# Recognition of a DUF6881 domain by a nanobody

A tryptophan set in a β-strand stood out at the binding site of the target, a DUF6881 domain-containing protein from Gammaproteobacteria. The site also held phenylalanines, proline-rich loops and several acidic side chains.

Target sequence: MATYIYSKWHGSPQGSPVEFYSELDNERYEIRKVEVFRDGSYGYADKSNATKSTKLGVVPVPSIEEIAGDPEFDARVITQKQFDEKWQEATSK

Starting nanobody (VHH): QLQLVESGGGLVQAGGSMRLSCAASRNFRIYAMGWHRQAPGKQRELVAKISGGGTNYADSVKGRFTISRDNTKNTVYLQMNSLKVEDTAVYYCAAFVAQSGYGYWGQGTQVTVSS

A model of the two together, with the target as the first chain:
Amino acid sequence: MATYIYSKWHGSPQGSPVEFYSELDNERYEIRKVEVFRDGSYGYADKSNATKSTKLGVVPVPSIEEIAGDPEFDARVITQKQFDEKWQEATSK
Amino acid sequence: QLQLVESGGGLVQAGGSMRLSCAASRNFRIYAMGWHRQAPGKQRELVAKISGGGTNYADSVKGRFTISRDNTKNTVYLQMNSLKVEDTAVYYCAAFVAQSGYGYWGQGTQVTVSS
Repeated sequence: MATYIYSKWHGSPQGSPVEFYSELDNERYEIRKVEVFRDGSYGYADKSNATKSTKLGVVPVPSIEEIAGDPEFDARVITQKQFDEKWQEATSK
Repeated sequence: QLQLVESGGGLVQAGGSMRLSCAASRNFRIYAMGWHRQAPGKQRELVAKISGGGTNYADSVKGRFTISRDNTKNTVYLQMNSLKVEDTAVYYCAAFVAQSGYGYWGQGTQVTVSS
């Protein structure tokens, strides 16, 4: 059963994403991901497709507690519906 | 805001050993930590990476270099053994966000291996 998370990177350097929507497998590897950039544009990735600058991570995503413990990040669990709505928004453009 | 400072570089004879250190300004548990190097006229290349999923090494250093971390000291190390002239480069410590690969870089430390 997949886990869905949202992260916001307050300290994001220019050119890097400011928000992340991630679908994680049972070992917390990314299956699908949406990145939101400062200008409001999207990147996305799954096993087969990706926008130019977006790739699935190759390491497990830390727990929500670990991410939220970093001063530059907020993080929370989200629902599959919340993720799928963002995924549709990112992939339809 | 995460700052990384490398140390331990310098001059060493071929066949020798050297240990690089990377001090982080705060806890780096959420980052994948790595060492990259850039030789004159070449592109920066990954040397070694450490994360919750384990370690990875470039083929050119496998068996000779070891990456490790001490979370209580907020420090990452690169132990370099059997050094070769072609290992001469500026070595950079990097911290990458697991979800994206974007992150922070140190200023680098020079390693020079003489024959």

All structures and binding effects described here were computed, and would have to be confirmed by experiment. Each design carried one nanobody substitution and was compared with the reference, the best design up to that point. Numbering runs sequentially along each chain and follows no antibody scheme.

## 1. Ile30Thr

Ile30, in CDR1 of the nanobody, rested against Glu66, Asp70 and Phe73 of the target. Relative to the starting reference, Ile30Thr weakened the predicted association. No reliable pose emerged for the variant. Threonine keeps the branched shape but is shorter and more polar, so it probably covered this surface less well.

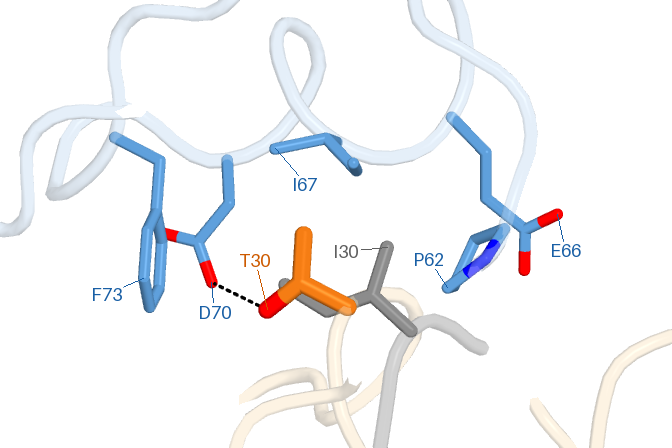
Ile30Thr is shown with the old side chain in gray, the new one in orange, and target residues Pro62, Glu66, Ile67, Asp70 and Phe73 in blue. Here and below, any dashes link polar atoms that lie close in one sampled model; some don't hold up in repeat predictions, and the text doesn't count them.

## 2. Gln99Lys

Gln99, in CDR3, hydrogen-bonded to the target's Ser7 and Ser22, lay against its Phe20 and Val61, and made a backbone hydrogen bond to its Lys33. Carrying Gln99Lys, the binder was impaired in modelled binding. Its placement on the target was uncertain. A likely cause was the cost of burying a charge in a partly nonpolar pocket.

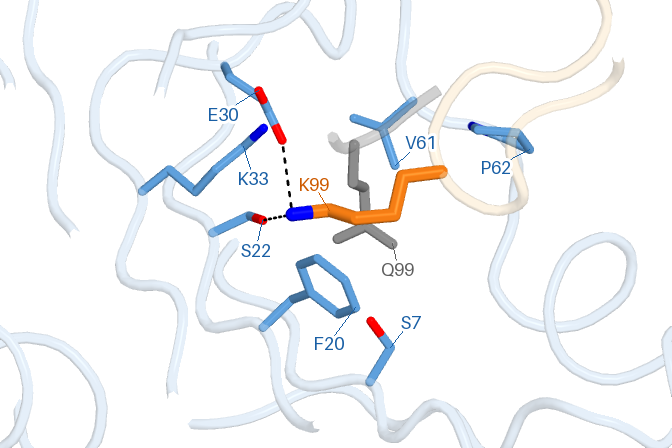
Gln99Lys is shown among target residues including Ser7, Phe20, Ser22, Lys33 and Val61.

## 3. Tyr31Asn

Tyr31 of CDR1 formed a hydrogen bond with the target's Asp70. Under Tyr31Asn, computed binding was impaired, and the complex could not be modelled with confidence. Asparagine can also donate a hydrogen bond, but it may have lacked the reach of tyrosine.

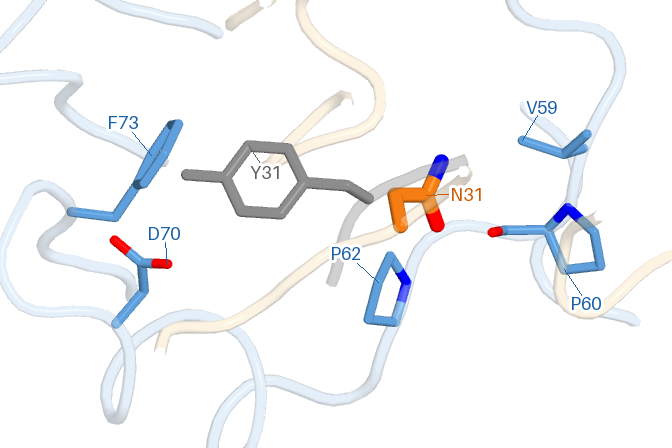
Tyr31Asn is laid onto the reference pose, near target residues including Pro62, Asp70 and Phe73.

## 4. Arg26Phe

Arg26, in CDR1, made a salt bridge with the target's Asp70 and leaned on its Pro71. The prediction was that, should Arg26Phe be adopted, the target would be held more weakly. No dependable geometry was obtained. Phenylalanine cannot form a salt bridge, so the missing charge was a plausible explanation.

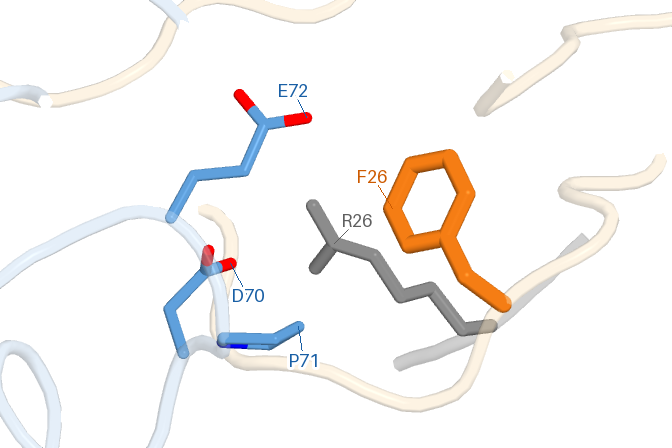
Arg26Phe is superimposed on the reference pose, beside target residues Asp70, Pro71 and Glu72.

## 5. Gln99Leu

Gln99Leu removed the CDR3 amide that bonded to the target's Ser7 and Ser22. So edited, the nanobody was expected to bind more strongly, and this design became the reference.

Leucine gave up both serine bonds but kept the backbone bond to the target's Lys33 and the contacts with its Phe20 and Val61, while also reaching its Ile67 and Phe73. Elsewhere, the nanobody's Tyr102 left target residues Ser16, Pro17 and Ser53 for Pro13. Hydrogen bonds at an interface largely replace bonds to water, so the wider nonpolar contact was probably worth more than the polar pairing it displaced.

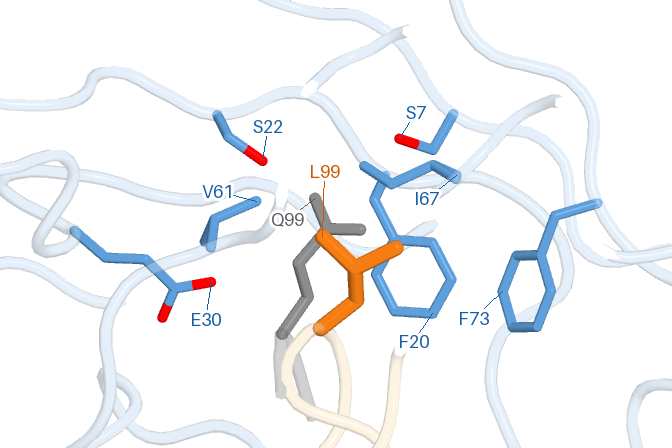
Gln99Leu is shown with target residues including Ser7, Phe20, Ser22, Val61, Ile67 and Phe73.

## 6. Ser100His

Ser100, next along CDR3, sat against the target's Phe20. In the calculations, the Ser100His variant's engagement with the target faded sharply. It had no well-defined pose, but an imidazole ring may have been too bulky for the space that serine occupied.

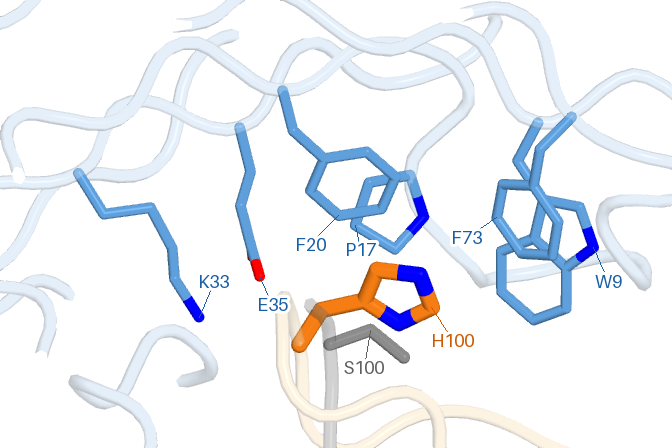
Ser100His is shown near target residues including Trp9, Phe20, Lys33 and Glu35.

## 7. Tyr102Asp

In the reference, Tyr102 of CDR3 contacted the target's Trp9 and Pro13. Tyr102Asp weakened the modelled association and left the binding geometry unresolved. Tryptophan and proline both offer good surfaces to an aromatic ring, and a small, strongly hydrated carboxylate was presumably a poor replacement.

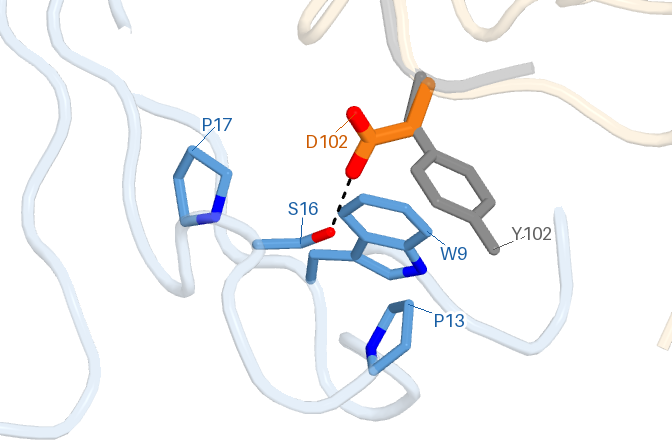
Tyr102Asp is shown with target residues Trp9, Pro13, Ser16 and Pro17.

## 8. Ala32Asp

Ala32 of CDR1 only grazed the target's Val59. Carrying Ala32Asp, the binder was severely impaired in predicted binding, and no trustworthy complex emerged. So slight a contact did not explain so large a loss. The carboxylate may have been shut away from water, or may have disturbed the nanobody's own loops.

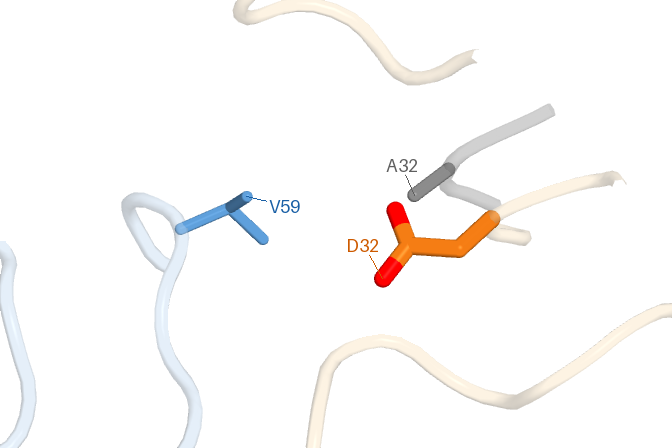
Ala32Asp is shown beside target residue Val59.

## 9. Ala98Asn

Ala98, in CDR3, lay just within reach of the target's Glu30, Val59, Pro60 and Pro62. Binding under Ala98Asn was computed to be impaired. The variant could not be placed reliably, though a larger, polar side chain might have crowded the neighbouring target loop.

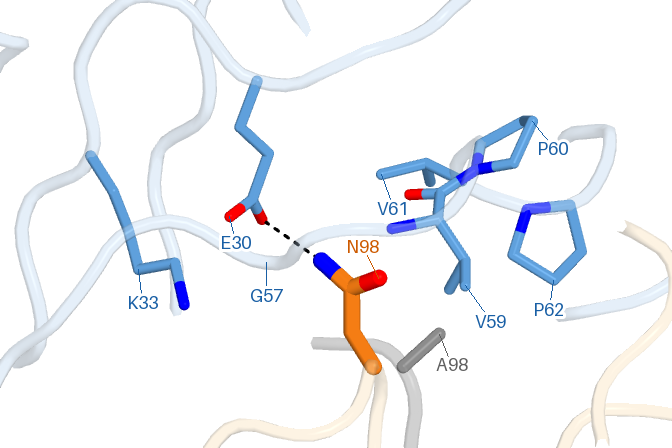
Ala98Asn is shown among target residues including Glu30, Val59, Pro60 and Pro62.

## 10. Gly53Lys

Gly53 of CDR2 made only marginal contact with the target's Pro60. With Gly53Lys in place, the target was predicted to be held more weakly.

The lysine hydrogen-bonded to the target's Tyr29 and lay along its Pro60, but the nanobody's Ser51 lost contact with the target's Val59. The new interactions apparently did not repay that loss, or the cost of ordering a long side chain where glycine had allowed the backbone to turn freely.

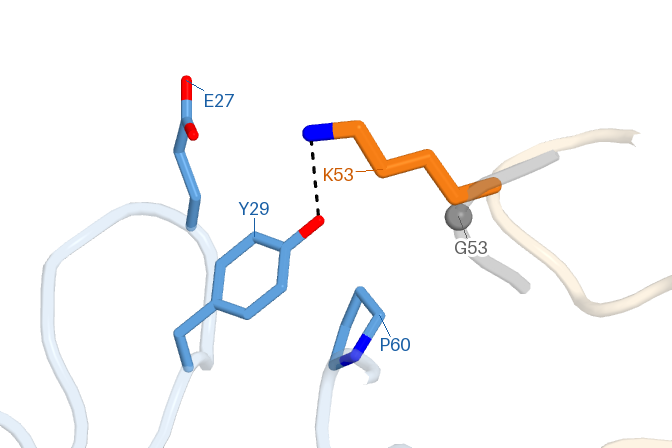
Gly53Lys is shown with target residues Glu27, Tyr29 and Pro60.

## 11. Arg26Lys

In the current reference, Arg26 of CDR1 formed salt bridges with the target's Asp70 and Glu72 and pressed against its Pro71 and Glu72. Edited by Arg26Lys, the nanobody was expected to bind far more strongly. This design, which retained Leu99, became the reference.

Lysine kept both salt bridges without the accompanying packing. In CDR3, Ser100 gained contact with the target's Trp9, while Val97 lost contact with its Phe73. Together with Arg26Phe, the result suggested a need for positive charge here, but the contacts did not explain the large advantage of lysine over arginine.

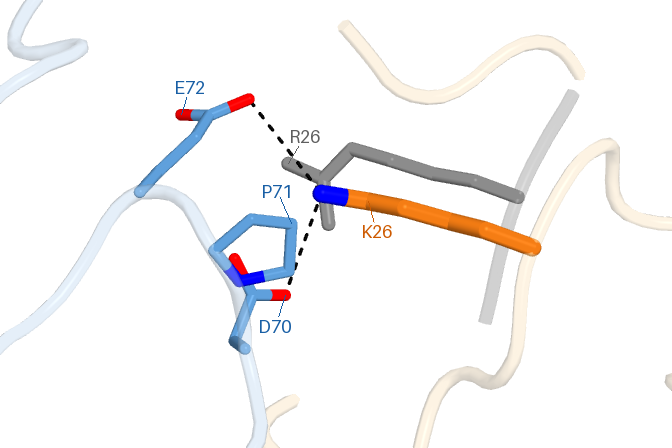
Arg26Lys is shown beside target residues Asp70, Pro71 and Glu72.

## 12. Val97Tyr

Val97, in CDR3, rested on the target's Trp9. The Val97Tyr variant's predicted engagement fell steeply.

Tyrosine left Trp9, hydrogen-bonded to the target's Ser7 and met its Phe20, Ile67 and Phe73. The nanobody's Leu99 lost those last two partners and touched the target's Ile5, while its Ile30 parted from the target's Pro62. The large ring seemed to compete with Leu99 for the same pocket, gaining contacts at its neighbour's expense.

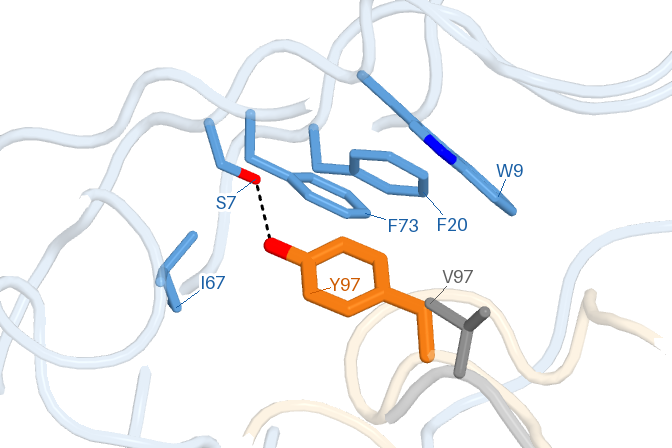
Val97Tyr is shown with target residues Ser7, Trp9, Phe20, Ile67 and Phe73.

## 13. Tyr104Met

Tyr104, at the end of CDR3, merely brushed the target's Trp9 in this reference. Tyr104Met greatly weakened the computed association.

Methionine found no lasting partner on the target. The nanobody's Ser100 lost the target's Trp9, and its Val97 regained the target's Phe73. These small shifts hardly accounted for the outcome, and the tyrosine may instead have helped to hold CDR3 in shape.

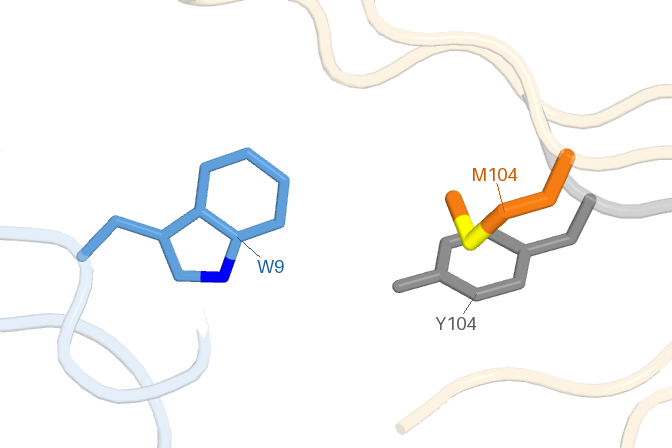
Tyr104Met is shown beside target residue Trp9.

## 14. Val97Leu

Val97Leu lengthened the CDR3 side chain that lay on the target's Trp9. Carrying it, the binder was improved in modelled binding, and Leu97 joined Lys26 and Leu99 in the reference.

Leucine spanned the target's Trp9 and Phe73, although the nanobody's Ser100 no longer touched Trp9. One extra carbon appeared to be enough to reach both rings without displacing Leu99 as tyrosine had.

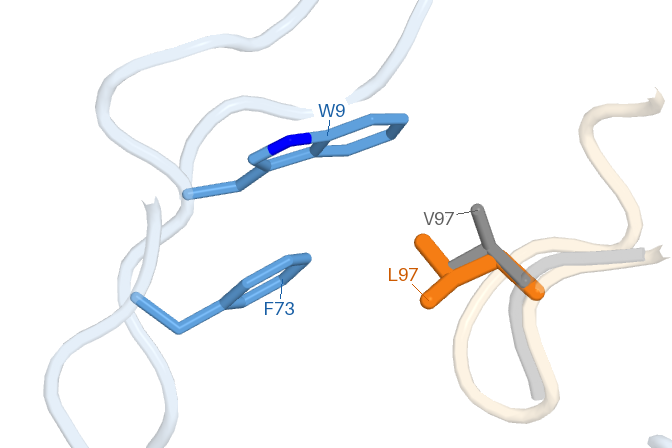
Val97Leu is shown with target residues Trp9 and Phe73.

## 15. Leu99Ser

Leu99 of CDR3 now nestled against the target's Phe20, Ile67 and Phe73, with its backbone bonded to the target's Lys33. Predicted binding under Leu99Ser was greatly impaired, and no convincing pose was found. Serine was probably too small and too polar to fill this hydrophobic space.

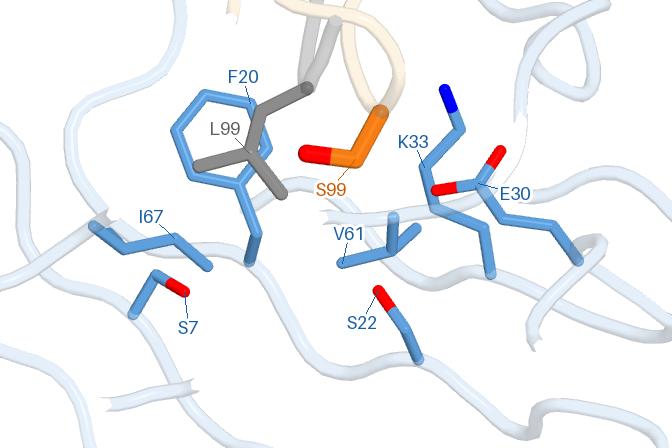
Leu99Ser is shown among target residues including Phe20, Lys33, Val61 and Ile67.

## 16. Leu99Gln

Leu99Gln restored the starting residue in place of the leucine that touched the target's Phe20, Ile67 and Phe73. Were it adopted, the calculations indicated, the target would be held more weakly.

Glutamine again bonded to the target's Ser7 and Ser22 and touched its Phe20 and Val61, but missed its Ile67 and Phe73. The nanobody's Ile30 and Ala98 also lost contact with the target's Ile67 and Pro62, respectively. Nonpolar packing thus seemed to outweigh the serine bonds in a second sequence background.

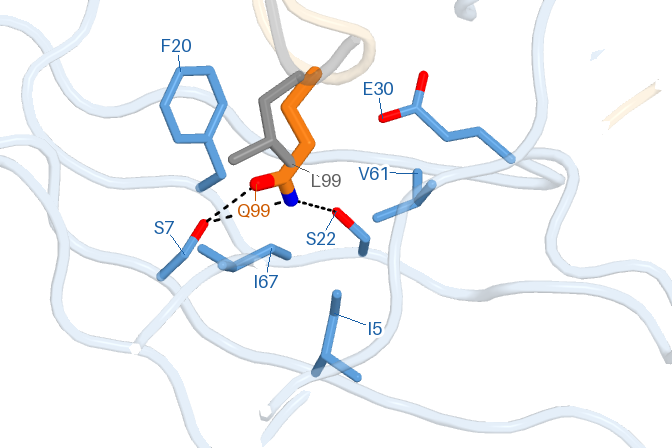
Leu99Gln is shown with target residues including Ser7, Phe20, Ser22, Val61 and Ile67.

## What the target asks of a binder

The best design overall was design 14, Arg26Lys/Val97Leu/Gln99Leu. It was predicted to bind far better than the starting nanobody, and its interface was modelled with confidence.

Final sequence: QLQLVESGGGLVQAGGSMRLSCAASKNFRIYAMGWHRQAPGKQRELVAKISGGGTNYADSVKGRFTISRDNTKNTVYLQMNSLKVEDTAVYYCAAFLALSGYGYWGQGTQVTVSS

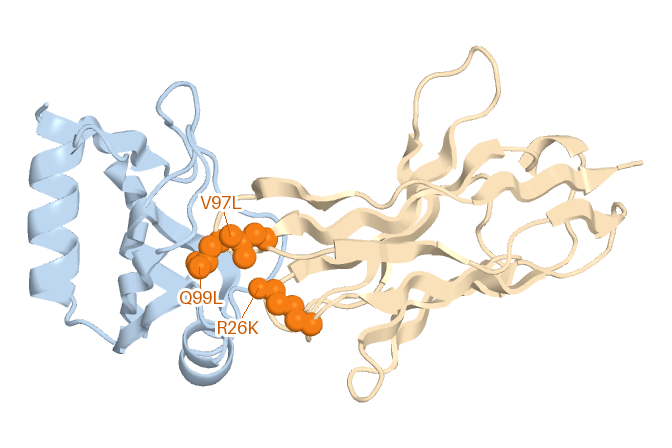
The whole final complex is shown with the target in pale blue, the nanobody in pale orange, and the side chains changed by Arg26Lys/Val97Leu/Gln99Leu as orange spheres.

The predictions favored a core of medium-sized aliphatic side chains. Leucine at nanobody position 99 suited the target's Phe20, Ile67 and Phe73, and its backbone bonded to the target's Lys33. Leucine at 97 bridged the target's Trp9 and Phe73, while isoleucine at 30 covered its Pro62, Glu66, Ile67, Asp70 and Phe73.

Around this core, they favored a positive charge at nanobody position 26, preferably lysine, facing the target's Asp70 and Glu72, and tyrosine at 102 against its Trp9 and Pro13. The nanobody's Tyr31 and Tyr104 also outranked their replacements, although neither was a prominent contact in the final model.

The predictions argued against polar or charged replacements in the core, a tyrosine at 97, and the larger polar or charged side chains tried at the nanobody's Ala32, Gly53, Ala98 and Ser100. Those positions appeared best left small, and added contacts seemed to help only when the side chain fitted alongside the rest of the interface.